The target is termination factor Rho, or possibly one domain of it.

Target sequence: MAVEYKVVRRFKETKHDGHVYEVGDSYPKEGSKATKARLEELSTKKNKYEQIFIEEVAAPKDKE

Starting nanobody, numbered sequentially like the target rather than by an antibody scheme: QVQLQESGGGLVQAGGSLRLSCAASGRTDDLAAVGWFRQAPGKEREFVAAVTWLLGIPYYADSVKGRFTISRDNAKNTVFLQMNSLKPEDTAVYYCAGKARTSLGHPLEGFDYWGKGTQVTVSS

In silico complex, binder last:
């Protein structure tokens, strides 16, 4: 089972050319990548804003 | 540091219902997900259900889909497992488990915090 991330707080991602992520969006967007360090920074309060921006979710299972 | 405390277990007849509660305390902002696992005598511990801490997205094992419902209350420090249409096969110790936000990877693995468990016994 693979993981995905969903946005829980609106933010602008400088690492994706300033793309603004809205609540409910998938992170990263199609065509972009994120490091493990960035994922931890955004999914915990270990950032300068002390806010959580994304949440880990399970990828959808294959259809059958 | 997160502490998890289960309650709501007991003895119930087949076809009956129980509601389990899991109260989280401590550094609950460290939680990414909370879930339930169960272990019957002589069997390995198995996943039952989980819910993501912020978005509230639920996941269920195939064996309990349609019968069990996982939810969070408005206080967001408590997770419930509503167990309906119980079968003798559901008899087990039910453990509440919590996944830390720093435990990145597979969403149904890496549960770091565990309660002591609560016994559920379903008689025929």

All structures and binding effects described here were computed, not measured.

The first mutant combined Y59D, L104P and P107S and was computed to be about neutral, leaving the starting design as the reference. In CDR2, D59 lay against target A59, giving up the tyrosine's hydrogen bond to the target A58 backbone. In CDR3, P104 lost the leucine's contact with target E40, and S107 left the proline's place against target V3, V57 and A58. The pose shifted, breaking the salt bridge from binder K99 to target E56. New contacts, from binder T52 to target V57 and binder L108 to target A58, may have compensated.

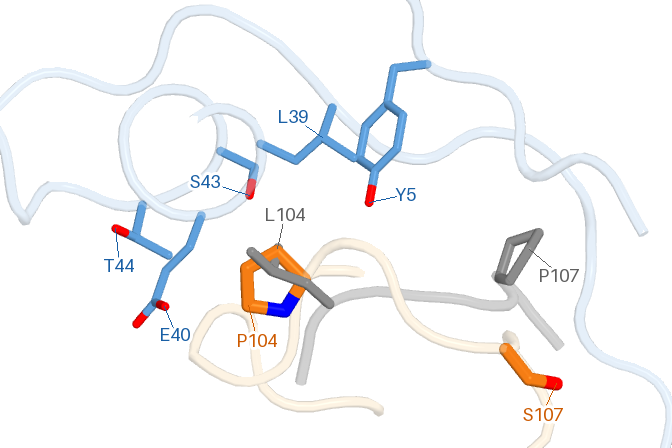
P107S and L104P near target L39, E40 and S43, with the old binder laid onto the new pose, old side chains gray, new ones orange and target residues blue. Dashes in these pictures mark polar contacts in a single prediction; the text goes by what most predictions agree on, which may be fewer bonds.

Together, D29K, L54A and Y59K were expected to hurt binding and were dropped. The mutant could not be placed reliably on the target. D29 in CDR1 had formed a salt bridge with target K45, which a lysine would tend to repel. Alanine at binder position 54 would also cover less of target V8, I52 and E55 than leucine had, and K59 removed the ring beside target A58.

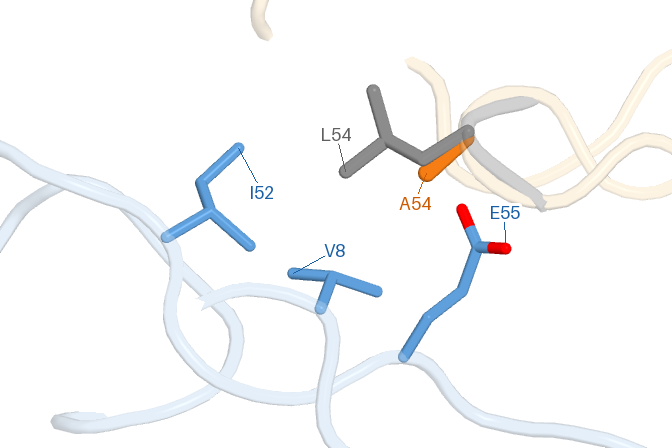
L54A overlaid on the reference pose near target V8, I52 and E55.

A32E, K99T and L104M were computed to be unfavorable as a set. No dependable pose emerged, but the old contacts suggested a problem of charge. K99T removed the positive partner of target E56, while A32E put an acid in CDR1 close to target E55. The effect of methionine beside target E40 could not be separated from these.

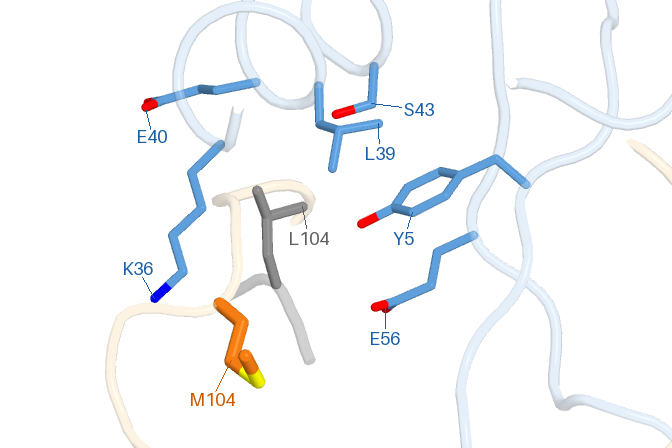
L104M overlaid on the reference pose near target L39, E40 and E56.

The next mutant carried L55D, L104F and G105H and was expected to hurt. Its position on the target was uncertain. Binder L55 had rested against target K6, V8 and E55, so aspartate replaced a hydrophobic contact with a negative charge next to another acid. The two new rings may also have crowded CDR3, where the backbone of G105 had hydrogen-bonded to target E56.

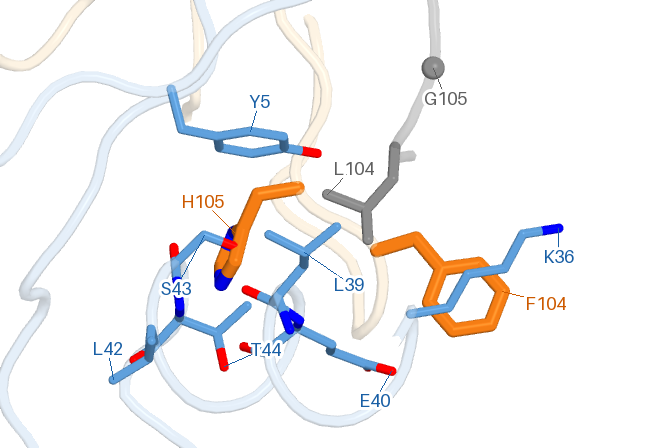
L104F and G105H overlaid on the reference pose near target Y5, L39 and E40.

Combining W53L, L55Y and R101Y gave an unfavorable prediction, with no well-defined complex. Binder W53 had only grazed target E55. Binder R101, however, had formed a salt bridge with that glutamate, lain against target I52 and hydrogen-bonded to the target S43 backbone. Tyrosine could not supply its charge, a plausible cause, although the CDR2 edits may have contributed.

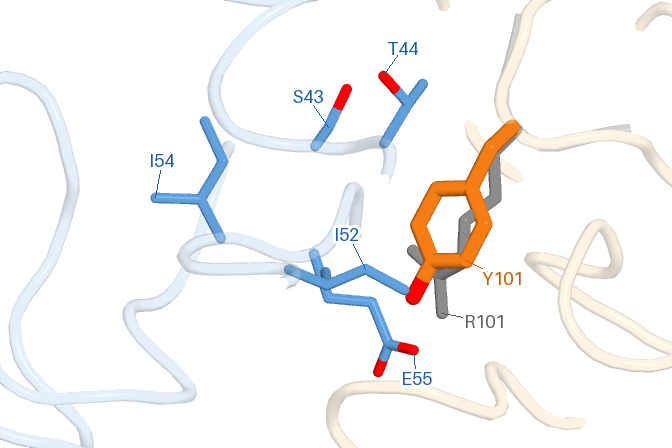
R101Y overlaid on the reference pose near target S43, I52 and E55.

I57V, S103N and P107L were together expected to help, and this mutant became the reference. The new L107 lay against target E56 and V57 and made a backbone hydrogen bond to E56. Unlike proline, leucine has a backbone NH and leaves the loop more freedom, which may have suited this strand. Binder V57 made less contact with target V57 than isoleucine had, and N103 stayed peripheral. Hydrogen bonds from binder R101 to target S43 and binder G105 to target E56 were lost, so the gain had no single clear source.

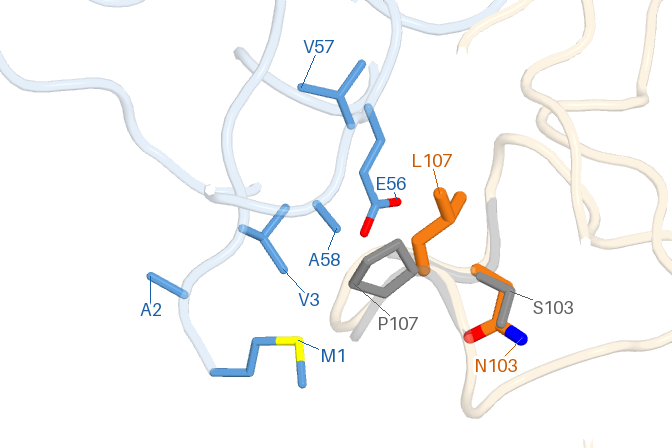
P107L and S103N near target V3, E56, V57 and A58.

Adding A33L, T102S and H106E was computed to be favorable, and all three were carried into a new reference. Binder position 33 had no lasting target contact before or after. S102 settled against target E40, whereas E106 loosened the histidine's contact with target M1. Nearby, binder L104 reached target L39, L107 reached target M1, and G105 regained its bond to target E56, although the backbone bonds of binder W53 and L107 were lost. A better-seated CDR3 may have accounted for the gain.

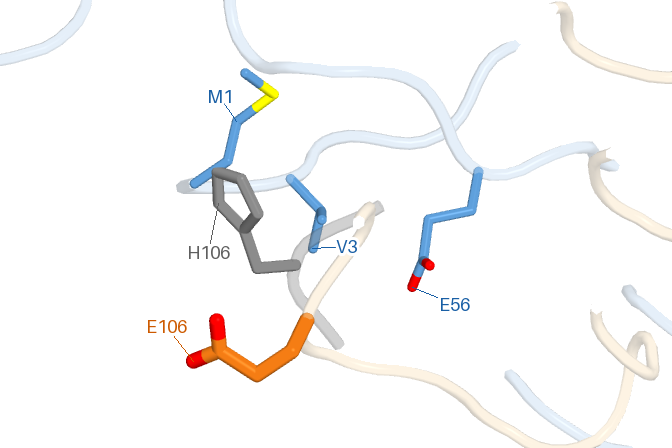
H106E near target M1, V3 and E56.

Y59W alone was expected to hurt binding severely and was discarded. The tyrosine had lain against target A58 and hydrogen-bonded to its backbone, while the tryptophan mutant had no trustworthy pose. Tryptophan lacks the hydroxyl, but the first mutant had lost that bond without an overall penalty, so the larger ring may also have fitted poorly.

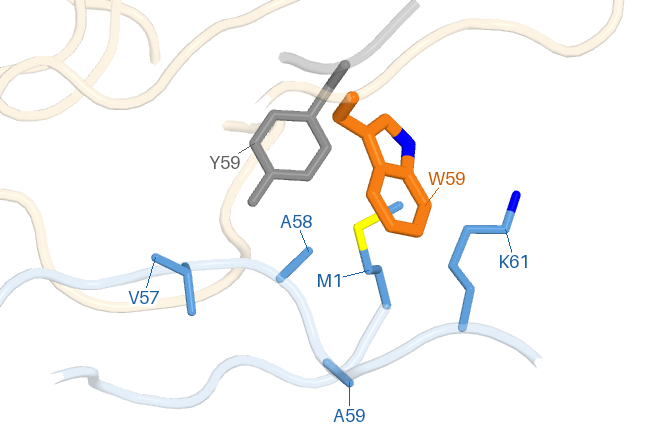
Y59W near target M1, V57, A58 and A59.

The single edit A100S was computed to be favorable and joined the reference. Neither alanine nor serine at this CDR3 position made lasting contact with the target, so direct contacts did not explain the result. An effect on the shape of the loop was possible.

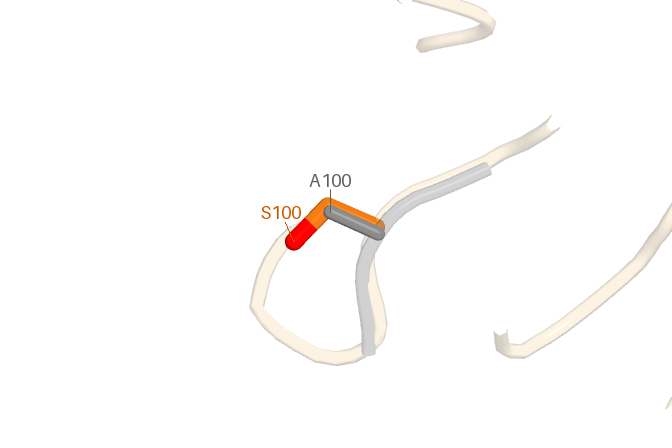
A100S, with no target residue close enough to be drawn.

For T52H, the prediction was strongly unfavorable. This CDR2 threonine had both nestled against target E55 and hydrogen-bonded to it. With histidine, the binder could not be positioned with confidence. The bulkier ring probably could not reproduce the close approach of a small hydroxyl-bearing side chain.

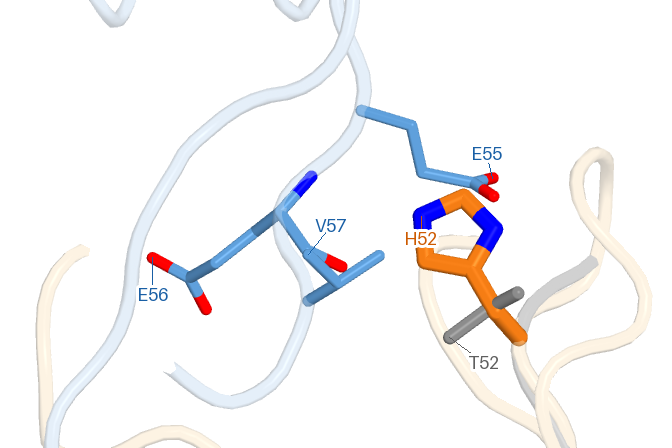
T52H overlaid on the reference pose near target E55, E56 and V57.

A mutant with S102A, L104D and L107F was expected to hurt. A102 made no lasting contact, and D104 exchanged the leucine's contacts with target L39 and E40 for a salt bridge to target K36. F107 covered the same target residues as leucine (M1, V3, E56, V57 and A58) but lost its backbone bond to M1. Binder K99 and G105 also lost their bonds to target E56, and binder E106 its bond to target M1. The new salt bridge apparently did not repay these losses.

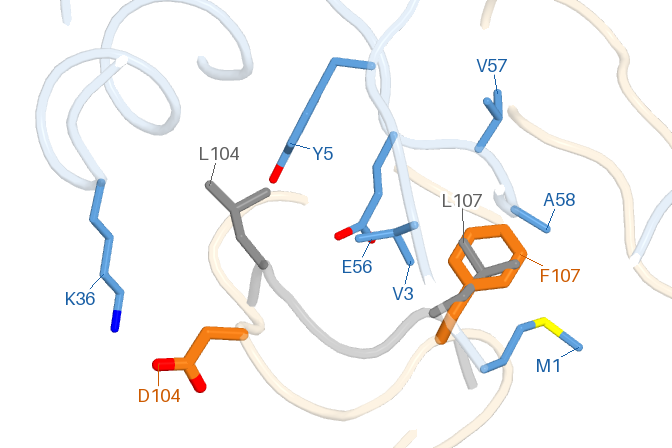
L107F and L104D near target M1, V3, K36 and V57.

R101G, N103R and L107V were computed to be highly unfavorable together, and the pose was unresolved. Glycine removed the arginine side chain that had paired with target E55, in a residue that also bonded to the backbones of target S43 and I54. An arginine at binder position 103 evidently did not rescue the mutant. Valine also offered less reach than leucine across the patch around target V3 and V57.

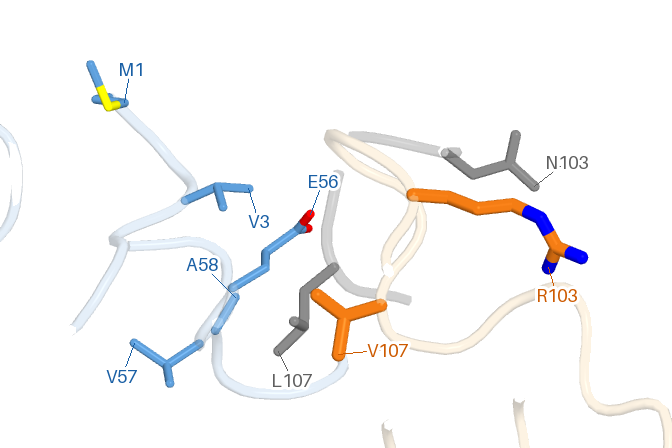
L107V and N103R near target M1, V3, E56 and V57.

A large loss of binding was expected from R101N, L104F and L107I, which yielded no reliable complex. Asparagine can form hydrogen bonds, but it is short and neutral, and could hardly replace arginine between target S43 and E55. The two leucines that had met the target's helix and strands changed too, so the arginine's share remained uncertain.

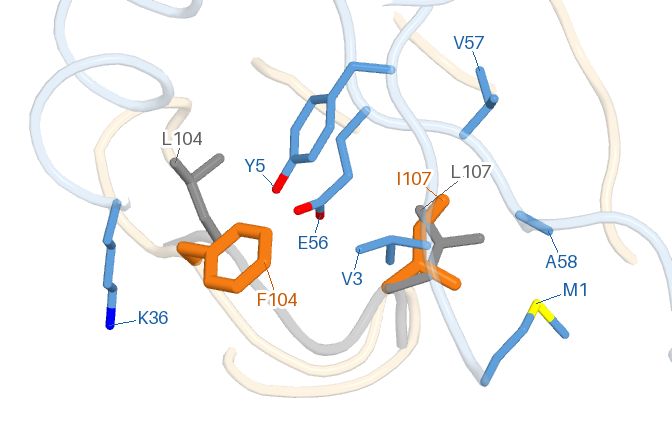
L104F and L107I overlaid on the reference pose near target V3, Y5, K36 and V57.

D29E, A32N and L107I made a mutant computed to be strongly unfavorable. E29 still touched target K45 but no longer formed the salt bridge, despite keeping its charge. I107, branched closer to the backbone than leucine, lost contact with target V3 and the backbone bond to target M1. N32 gained a hydrogen bond to the target E56 backbone, and binder R101 and L104 added contacts, but these seemed unable to offset the altered geometry.

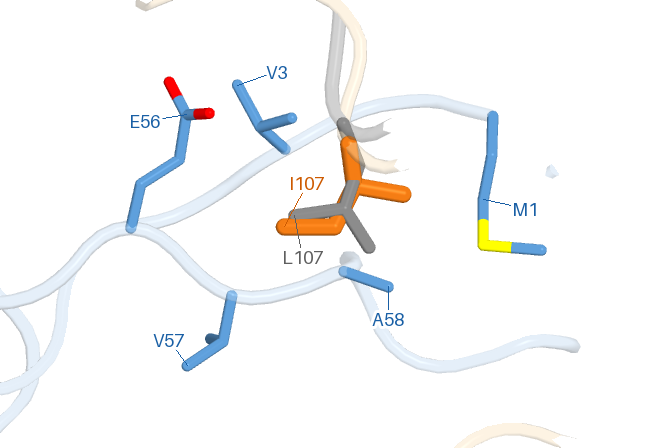
L107I near target M1, V3, V57 and A58.

The combination of K99R, L104Y and G105T was expected to hurt greatly. R99 preserved the salt bridge with target E56. Y104 kept contact with target E40 but not L39, T105 lost the glycine's backbone bond to target E56, and binder L107 slipped away from target M1. Glycine allows backbone angles that threonine does not, so a distorted CDR3 was one possible explanation.

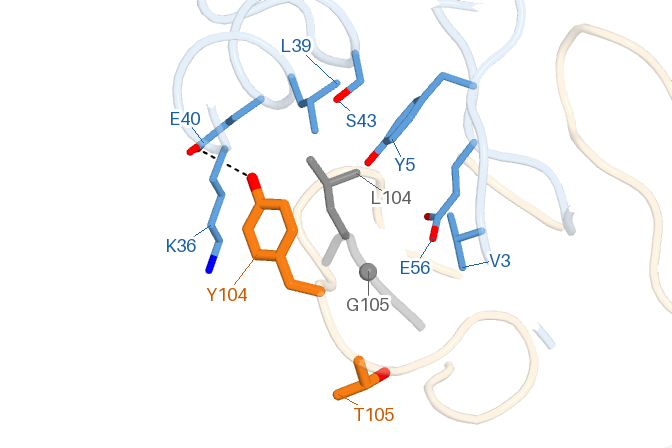
L104Y and G105T near target L39, E40 and E56.

With L54F, G56S and L107F, the computed effect was very unfavorable. Both phenylalanines retained the contacts of the leucines they replaced, and F54 added target V8, while binder W53 gained a backbone bond to target E55. However, S56 made no lasting contact, binder L55 no longer pressed against target E55, and binder G105 lost its bond to target E56. These modest changes did not readily explain so large a penalty.

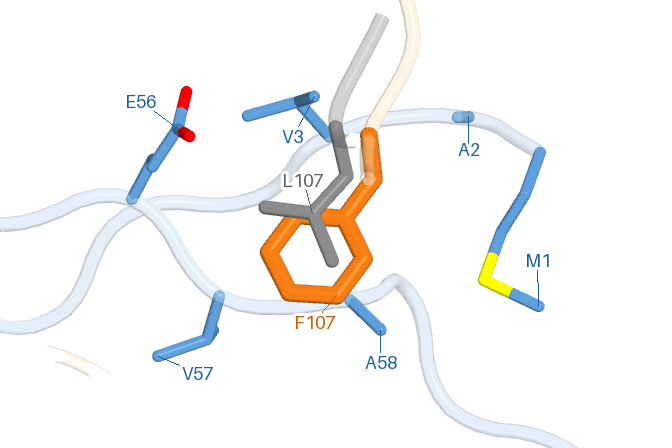
L107F near target M1, V3, V57 and A58.

On its own, S102Y was expected to hurt. The serine had only brushed target E40, T44 and K46, whereas tyrosine lay firmly against T44 and K46. More contact was therefore not enough, perhaps because a large ring suited this polar edge poorly or strained the loop.

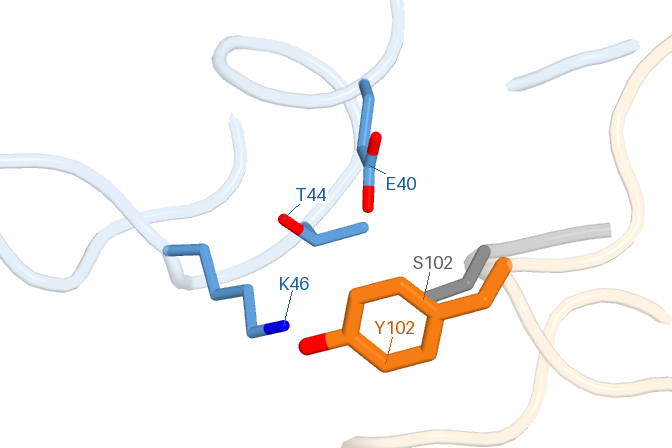
S102Y near target E40, T44 and K46.

E106N was computed to make little difference and was not adopted. The glutamate's hydrogen bond to the target M1 backbone gave way to faint contacts with target M1 and V3. That bond, and the negative charge, thus appeared dispensable.

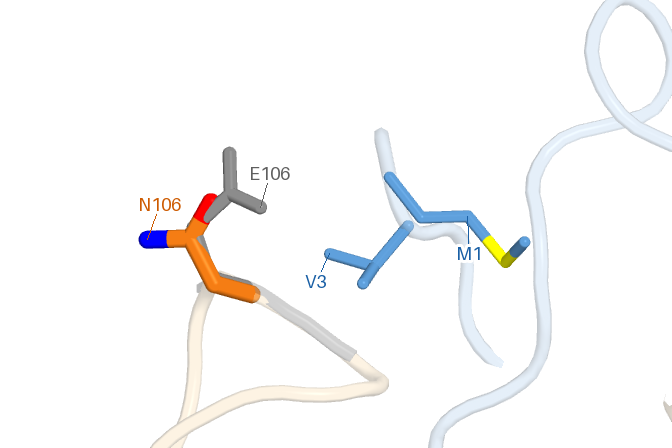
E106N near target M1 and V3.

L55Y, R101Y and S102R were together expected to be very harmful, and the mutant found no convincing pose. It enlarged the binder side chain lying against target K6 and V8 and removed the arginine paired with target E55. As with the arginine at binder position 103, a positive charge nearby did not appear to substitute for R101.

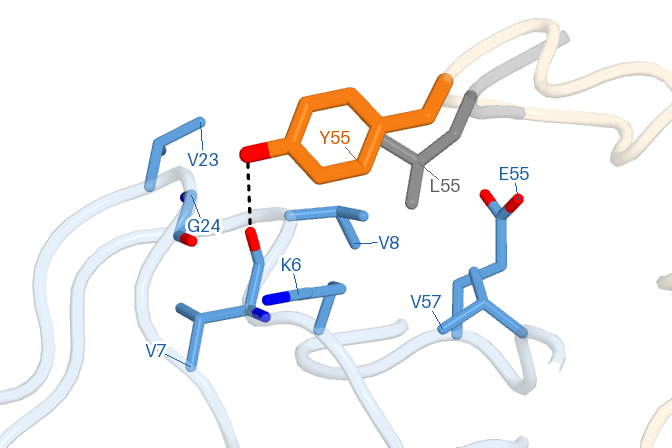
L55Y overlaid on the reference pose near target K6, V8 and E55.

The best design was the reference reached with A100S, carrying A33L, I57V, A100S, T102S, S103N, H106E and P107L. It was predicted to bind far better than the starting nanobody, although its modelled interface was only moderately confident.

Final sequence: QVQLQESGGGLVQAGGSLRLSCAASGRTDDLALVGWFRQAPGKEREFVAAVTWLLGVPYYADSVKGRFTISRDNAKNTVFLQMNSLKPEDTAVYYCAGKSRSNLGELLEGFDYWGKGTQVTVSS

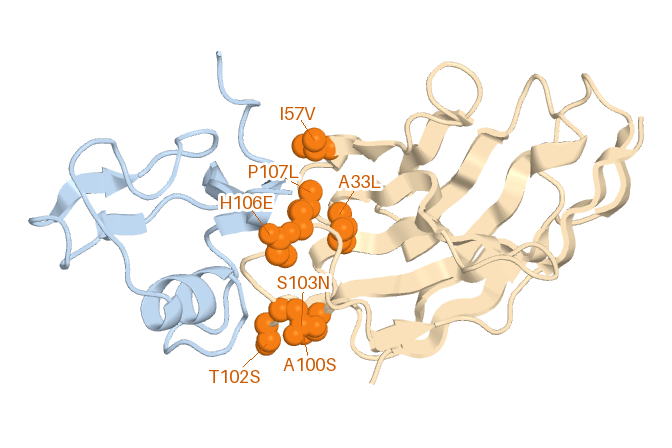
The final complex, with the target pale blue, the binder pale orange and side chains that differ from the start shown as orange spheres.

The predictions favored a binder built around the target's acidic strand residues E55 and E56. Target E55 was met by a small hydrogen-bonding threonine at binder position 52, the backbones of binder L54 and L55, and a long, positive arginine at 101. Target E56 was met by a positive side chain at 99 and the backbone of G105. At the edges, binder D29 paired with target K45, and binder Y59 bonded to the target A58 backbone.

Around these polar contacts, the predictions favored leucines: binder L54 and L55 against target I52, V8 and K6, L104 against target L39 and E40, L107 across target M1, V3, V57 and A58, and L108 beside target M1. Most of these preferences came from combined edits and were therefore tentative. Single edits supported serine over alanine at binder position 100 and showed that 106 tolerated asparagine.

The clearest things to avoid were larger side chains at binder positions 52, 59 and 102, each computed to be unfavorable alone. Every mutant that replaced R101 or G105, or exchanged L107 for phenylalanine, isoleucine or valine, was also expected to hurt, though always in company with other edits. Overall, the predictions favored preserving the charge pairs and backbone hydrogen bonds over adding bulk.